Engineering a nanobody against co-chaperonin GroES

The target was co-chaperonin GroES from Erysipelotrichaceae.

Target sequence: MIKPLYDRVLLEKVEVKAQTESGILLPESSKEQPNLAKVIAVGEGKRTKDGTLIPMGVKVNDTVIYKQFAASDVKYEQKDYLIVEMKDILAVVEEDV

Starting nanobody, numbered sequentially rather than by an antibody scheme: QLQLQESGPGLVKPSETLSLTCTVSGGSSKRRIEFYGWIRQPPGKGLEWIGDIISGNITDYNPSLENRVTISVDTSKNQFSLKLSSVTAADTAVYYCARRTISIRLLTLKIVRGQGTLVTVSS

Predicted structure:
Amino acid sequence: MIKPLYDRVLLEKVEVKAQTESGILLPESSKEQPNLAKVIAVGEGKRTKDGTLIPMGVKVNDTVIYKQFAASDVKYEQKDYLIVEMKDILAVVEEDV
Amino acid sequence: QLQLQESGPGLVKPSETLSLTCTVSGGSSKRRIEFYGWIRQPPGKGLEWIGDIISGNITDYNPSLENRVTISVDTSKNQFSLKLSSVTAADTAVYYCARRTISIRLLTLKIVRGQGTLVTVSS
């Protein structure tokens, strides 16, 4: 298992199925999938100069929206993951929405 | 039925701000995640993602345009807009608005796009 350091978060993309076919494709066919991911692992957090731990804003199994160009691709044991910094996670999606 | 329509000036002078509006008519759901975005296609080139506004208040922009782009929403008019500042001839393109609607519960994605509008940057 990959353990993210500091304020980094390990993500796995959420796969969704398109329901409608369009005559106009989005830029780069891979961008038809939204920038949604499930949190797999969370770093211990980042410390201030005073040594205070800044709490992580996400937890394992959260579904998050992340900035599209901010993720680092990681392949581990033939699976594709993403690593992002906490600042590049835009929102946690609540399940009952 | 959901429809998207781009509107705005087709000609913009260099160094000025390109401004487009997308009008959303038809059904809407507050129970889903909605990405409202802009893409463009310069003449003879591929599509380029400009950015999205997500659920009305979260923005994500293409880093190559980030310093010049603003996407905003006017919920009272069912519209979202693009402003691209300091334009040059390189910003001449067909501009499309689009909506992606995601259901997390169903793991589904619905995409609807406008027909596009040509904006020419010229003196």
């Amino acid at each position: 298992m990959i353990k993210p350091l500091y304020d980094r978060v390990l993500l796995e993309k959420v796969e969704v199925k398109a329901q409608t076919e369009s005559g106009i494709l989005l830029p780069e066919s891979s961008k038809e999938q939204p920038n949604l991911a499930k949190v797999i692992a969370v770093g211990e957090g980042k410390r201030t100069k005073d040594g205070t731990l800044i709490p992580m804003g996400v937890k394992v199994n959260d579904t998050v929206i992340y900035k599209q160009f901010a993720a680092s691709d990681v392949k581990y044991e033939q699976k594709d993951y993403l690593i992002v910094e906490m600042k590049d996670i835009l929102a946690v999606v609540e399940e009952d929405v | 039925q959901l429809q998207l329509q781009e509107s705005g000036p087709g000609l913009v002078k260099p160094s000025e701000t390109l401004s487009l509006t997308c009008t959303v008519s038809g059904g809407s759901s507050k129970r889903r995640i909605e990405f409202y975005g802009w893409i463009r296609q310069p003449p003879g080139k591929g599509l380029e993602w400009i950015g999205d506004i997500i659920s009305g208040n979260i923005t994500d922009y293409n880093p190559s345009l980030e310093n010049r782009v603003t996407i905003s929403v006017d919920t009272s008019k069912n519209q979202f807009s693009l402003k691209l500042s300091s334009v040059t001839a390189a910003d001449t393109a067909v501009y499309y608005c689009a909506r992606r609607t995601i259901s997390i519960r169903l793991l589904t994605l619905k995409i609807v796009r406008g027909q596009g509008t040509l904006v020419t940057v010229s003196s």

All structures and effects on binding were computed, so they are plausible estimates rather than measurements.

With the first step, I104D, L109E and I111V, the binder was predicted to grip the target far worse. Its CDR3 residues Ile104 and Leu109 had rested against the target's Leu36 and Val16, while Ile111 grazed Thr20. The variant could not be placed reliably. Putting charges against hydrophobic partners was a plausible cause, and the starting design was retained.

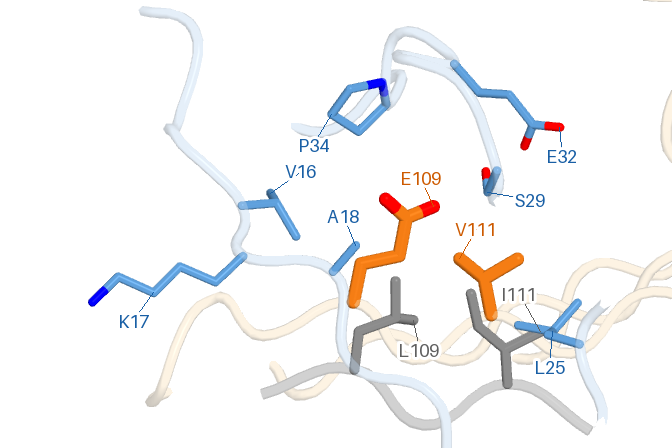
L109E and I111V near the target's Val16, Lys17 and Glu32, with old side chains gray, new ones orange and target residues blue. These views use one predicted model apiece and draw its polar contacts as dashes; a bond that most other predictions lack is treated as absent in the text.

The second step, I33Y with D60E, hurt predicted binding and was also discarded. In CDR1, Ile33 had touched the target's Val93, while Asp60 in CDR2 had contacted the target's Lys67 and hydrogen-bonded to its Gln68 backbone. The larger replacements may have crowded these sites, but the pose was too uncertain to tell.

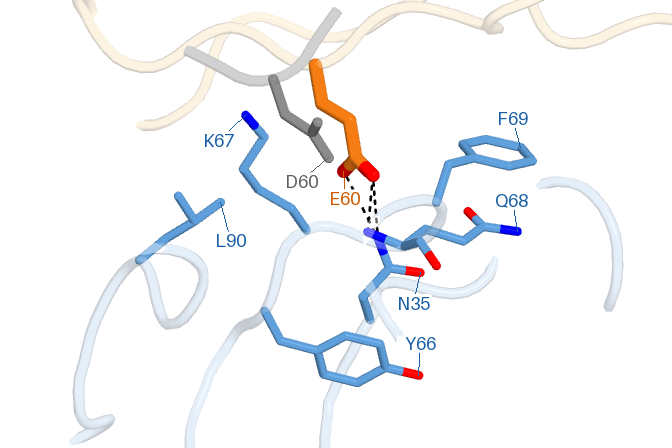
D60E near the target's Asn35, Lys67 and Gln68.

Modelled binding moved upward after L109V. The CDR3 valine preserved the contact with the target's Val16 and the backbone hydrogen bonds to its Lys17 and Gln19, and added packing against Ala18. Valine favors extended backbones, which may have suited pairing with this target strand. Although the binder's Ile104 lost the target's Leu36, this became the best design so far.

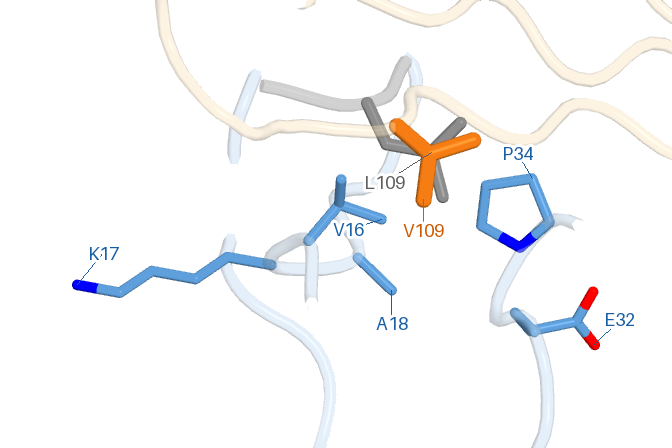
L109V near the target's Val16, Lys17 and Ala18.

The variant adding I33L, Y36L and T108I had higher predicted affinity, and all three mutations were kept. The binder's Leu33 reached the target's Leu36 as well as Val93, extending a hydrophobic patch. Binder position 36 made no lasting target contact before or after, and position 108 stayed against the target's Gln19. The individual contributions could not be separated.

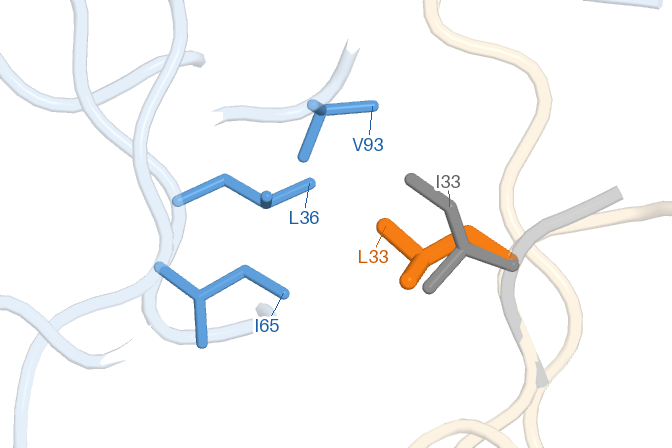
I33L near the target's Leu36, Ile65 and Val93.

With F35R in CDR1 and V112L in CDR3, the binder was expected to hold less tightly. Arg35 kept phenylalanine's contact with the target's Pro34 and added a hydrogen bond to its backbone, while position 112 stayed against the target's Glu21. Elsewhere, another hydrogen bond appeared, but the binder's Asn62 and Ile102 lost the target's Phe69 and Leu36. Lost packing may have outweighed the polar gains, and both mutations were dropped.

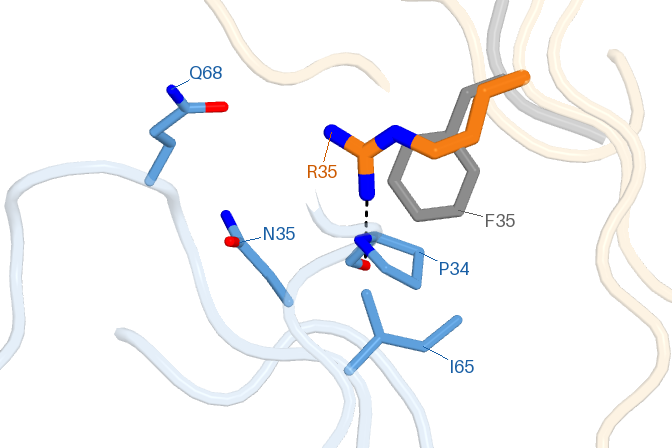
F35R near the target's Pro34 and Asn35.

Next came F35Y, which left predicted binding about the same and was not kept. Tyrosine traded contact with the target's Pro34 for packing and a hydrogen bond at Asn35, while the binder's Lys110 lost the target's Glu21. The exchange appeared roughly even.

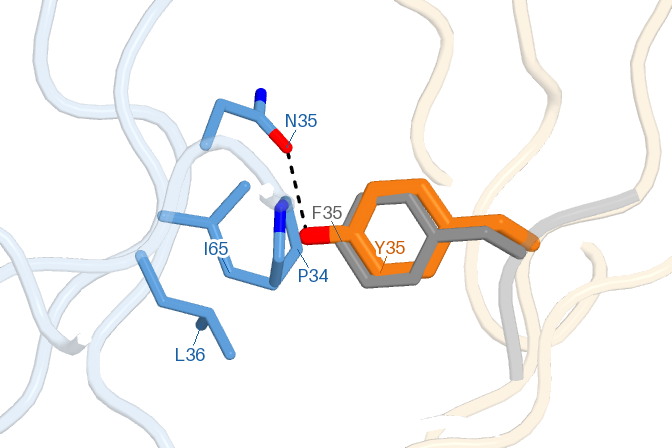
F35Y near the target's Pro34, Asn35 and Leu36.

After F35T, D60Q and I104Y, computed binding fell far below that of the best design so far. The binder's Phe35 had covered the target's Pro34, its Asp60 had hydrogen-bonded to the target's Asn35 and Gln68, and its Ile104 had lain against the target's Val93. No dependable pose emerged to show which change mattered most.

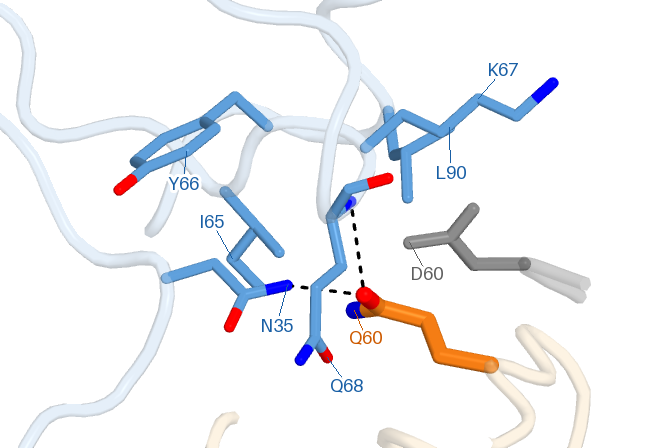
D60Q near the target's Asn35, Lys67 and Gln68.

The CDR3 variant with R100N, L107W and V112Y had lower predicted affinity and was set aside. Arg100 had only brushed the target, and asparagine found no stable partner. Trp107 added contact with the target's Val14, and Tyr112 remained against its Glu21. However, the binder's Arg113 lost a salt bridge to the target's Glu32, and its Leu2 lost Glu21, possibly cancelling any benefit from the larger rings.

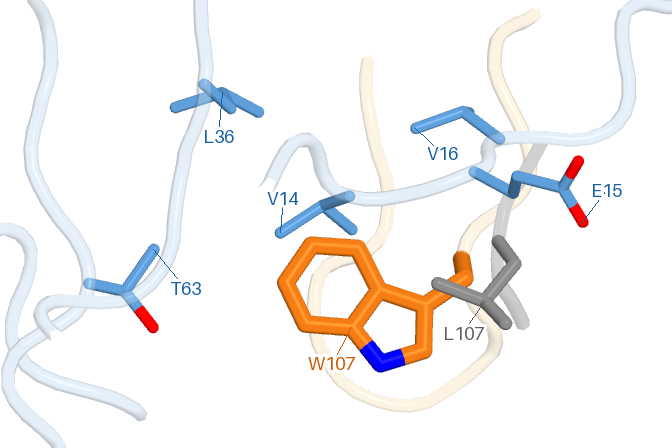
L107W near the target's Val14, Glu15 and Val16.

With I102V and I104L in CDR3, the binder was predicted to grip better, and both mutations were carried forward. The smaller Val102 still met the target's Pro34 and Leu36. Leu104 gave up packing against the target's Val93 and a backbone hydrogen bond to Asp96, and merely skimmed Val14, Leu36, Thr63 and Val93. Meanwhile, the binder's Phe35 gained the target's Leu36, suggesting that reshaping these side chains let a neighbor settle more closely.

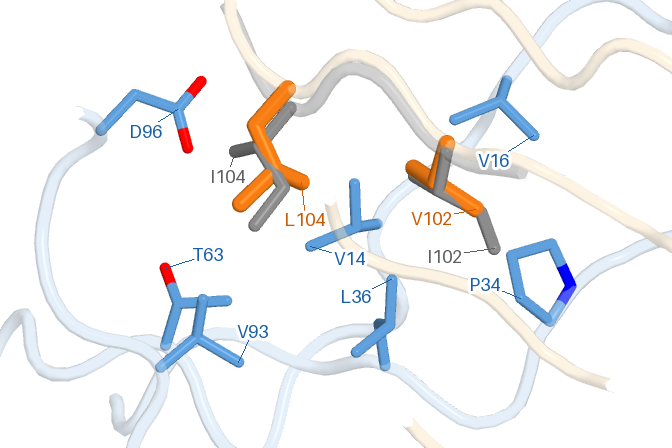
I102V and I104L near the target's Pro34, Leu36 and Val93.

The following step, I58R with L107D, weakened modelled binding and was rejected. In CDR2, Arg58 stayed against the target's Leu90 and added a hydrogen bond to its backbone. In CDR3, Asp107 retained the backbone bond to the target's Lys17. These contacts did not explain the decline, although burying new charges can be costly.

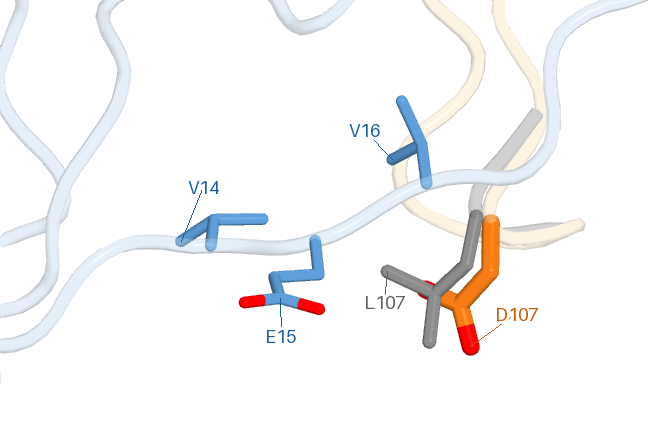
L107D near the target's Val14, Glu15 and Val16.

Predicted binding moved neither up nor down after G56F and K110T, so neither was adopted. CDR2 position 56 had no persistent target contact as either glycine or phenylalanine. In CDR3, Thr110 kept lysine's contact with the target's Glu21 and added packing and a hydrogen bond at Gln19. Such a bond may simply replace one with water.

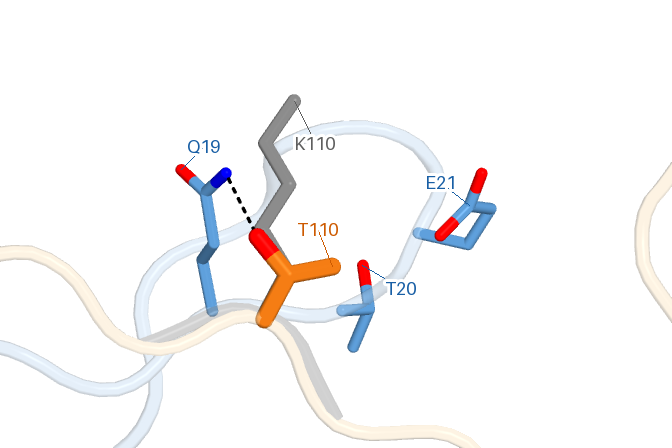
K110T near the target's Gln19, Thr20 and Glu21.

The variant with D60Q alone had lower computed affinity than the best design so far. Glutamine preserved the hydrogen bonds to the target's Asn35 and Gln68 and the contact with Leu90, but lost Lys67. The short, negatively charged aspartate probably suited this lysine better than a longer, neutral amide did.

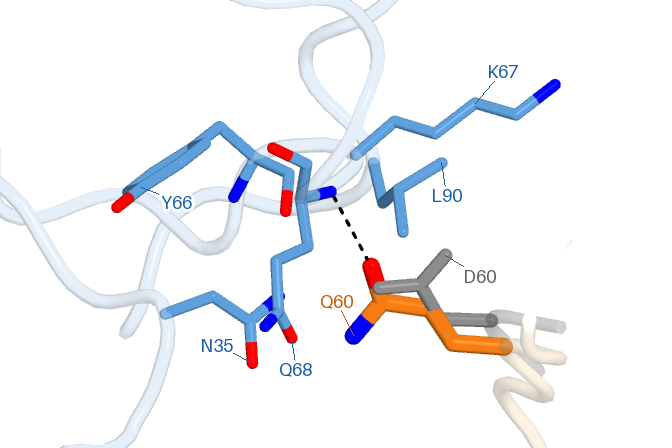
D60Q near the target's Asn35, Lys67, Gln68 and Leu90.

With L107R and I108L, the expected grip was about the same, and neither mutation was kept. Arg107 maintained the backbone bond to the target's Lys17, an interaction that needs no particular side chain. Position 108 shifted from the target's Gln19 to Lys17. The framework gained contacts with the target's Ser22, Ile24 and Leu26, perhaps offsetting packing lost at Glu21.

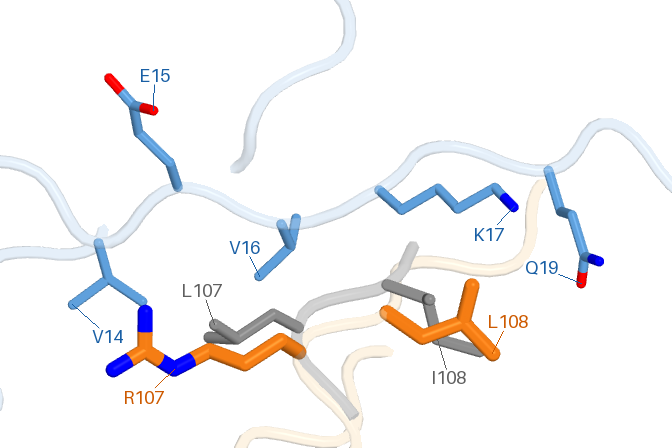
L107R and I108L near the target's Glu15, Lys17 and Gln19.

Pairing I108T with K110T made little difference to predicted binding, leaving the best design so far in place. Thr108 met the target's Gln19 just as isoleucine had. Thr110 again hydrogen-bonded to that glutamine, while the binder's Val112 lost the target's Glu21. Position 108 apparently did not need to be strongly hydrophobic.

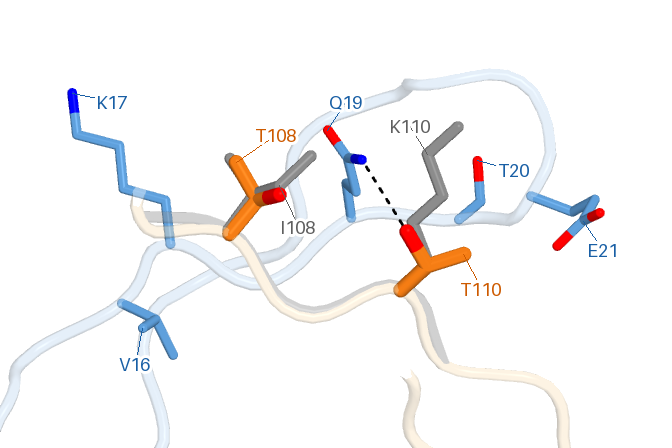
I108T and K110T near the target's Lys17, Gln19 and Glu21.

Modelled binding held level after I58V, and isoleucine was retained. Valine still lay against the target's Leu90, suggesting that the extra carbon of isoleucine contributed little at this CDR2 site.

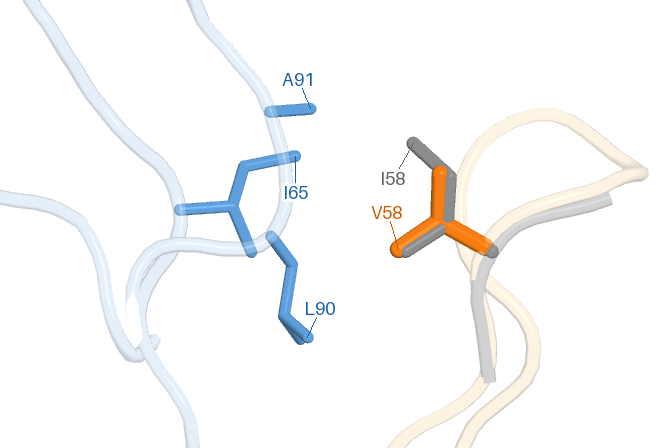
I58V near the target's Ile65, Leu90 and Ala91.

Variant I108Y had a predicted affinity similar to that of the best design so far and did not replace it. Like leucine earlier, tyrosine leaned on the target's Lys17 instead of Gln19. Framework contacts again formed around the target's Ile24 and Leu26 as packing at Glu21 diminished.

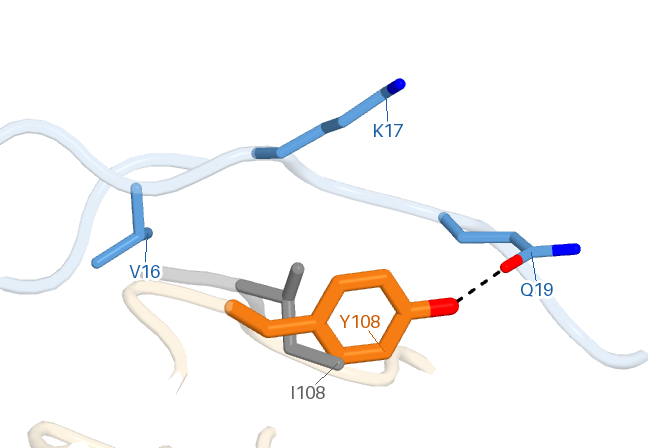
I108Y near the target's Val16, Lys17 and Gln19.

With F35Y and R100G, the binder was predicted to grip far worse, and the pair was discarded. Its Phe35 had covered the target's Pro34 and Leu36, and its Arg100 had hydrogen-bonded to the target's Glu32 backbone. The variant had no reliable pose. Glycine, which could loosen CDR3, was the likelier cause, although F35Y had proved neutral only in an earlier design.

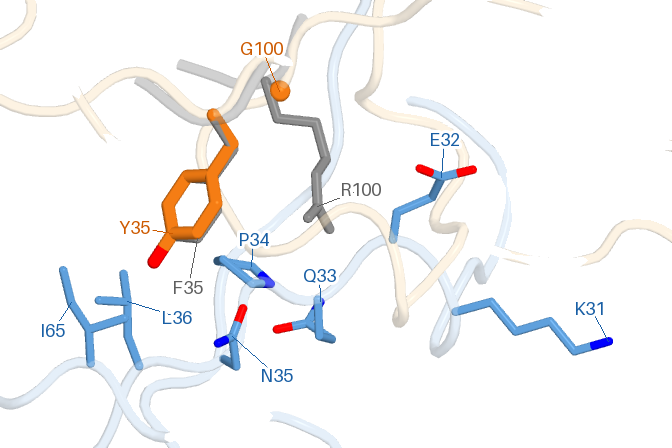
F35Y and R100G, laid onto the earlier design's pose, near the target's Glu32, Pro34 and Leu36.

Combining L107D with V109R severely hurt predicted binding, and neither was kept. Both positions retained their backbone bonds, and Arg109 even added a salt bridge to the target's Glu32. However, the binder's Ile111 lost its backbone bond to the target's Gln19, while its Phe35 and Leu2 lost the target's Leu36 and Glu21. The long arginine may have disturbed the strand pairing, but Asp107 had also appeared in an earlier weakened variant.

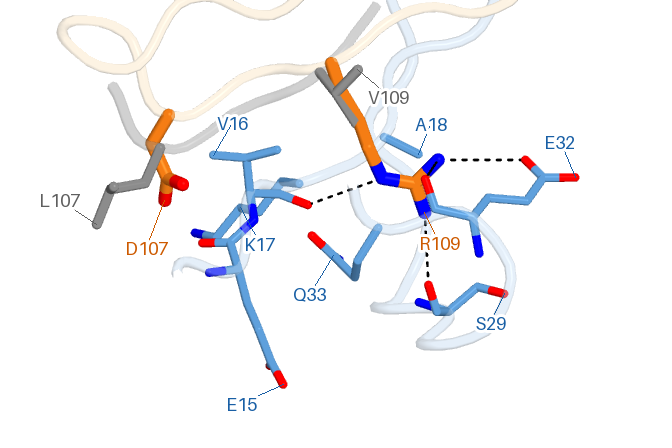
L107D and V109R near the target's Val16, Ala18 and Glu32.

The best design overall came from the ninth step and carried I33L, Y36L, I102V, I104L, T108I and L109V. It was predicted to bind far better than the starting nanobody, with a confidently modelled interface.

Final sequence: QLQLQESGPGLVKPSETLSLTCTVSGGSSKRRLEFLGWIRQPPGKGLEWIGDIISGNITDYNPSLENRVTISVDTSKNQFSLKLSSVTAADTAVYYCARRTVSLRLLIVKIVRGQGTLVTVSS

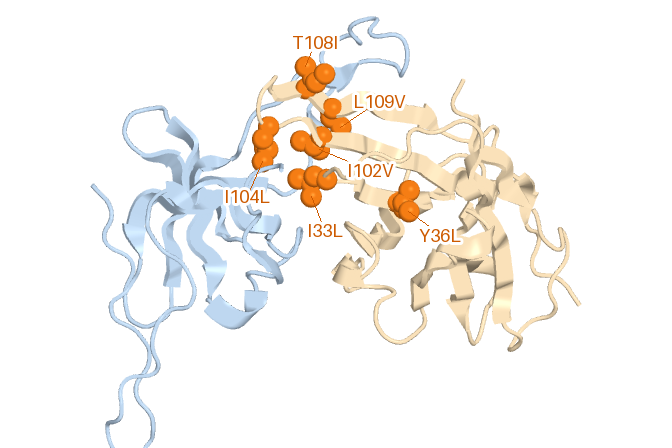
The final complex, with the target pale blue, the binder pale orange and side chains that differ from the start as orange spheres.

The predictions favored a binder whose CDR3 paired its backbone, at positions 107, 109 and 111, with the target's Lys17 and Gln19. A compact valine at 109, against the target's Val16 and Ala18, was the only improvement isolated as a single mutation. Hydrophobic side chains at binder positions 33, 35 and 102 covered the target's Pro34, Leu36 and Val93, with leucine nearby at 104. In CDR2, the predictions favored aspartate at 60 beside the target's Lys67 and accepted isoleucine or valine at 58 against Leu90. The binder's Arg100 and Arg113 engaged the target's Glu32, while its unvaried Trp49, Asn62 and Pro63 met the target's Phe69.

Binder position 108 tolerated varied side chains, and 110 accepted threonine. The predictions disfavored lengthening the binder's Asp60 and, on the less certain evidence of combined mutations, replacing Arg100 or introducing charge at 109, aspartate at 104 or 107, or arginine at 35 or 58. Overall, they favored close hydrophobic fit and intact backbone pairing over additional polar contacts.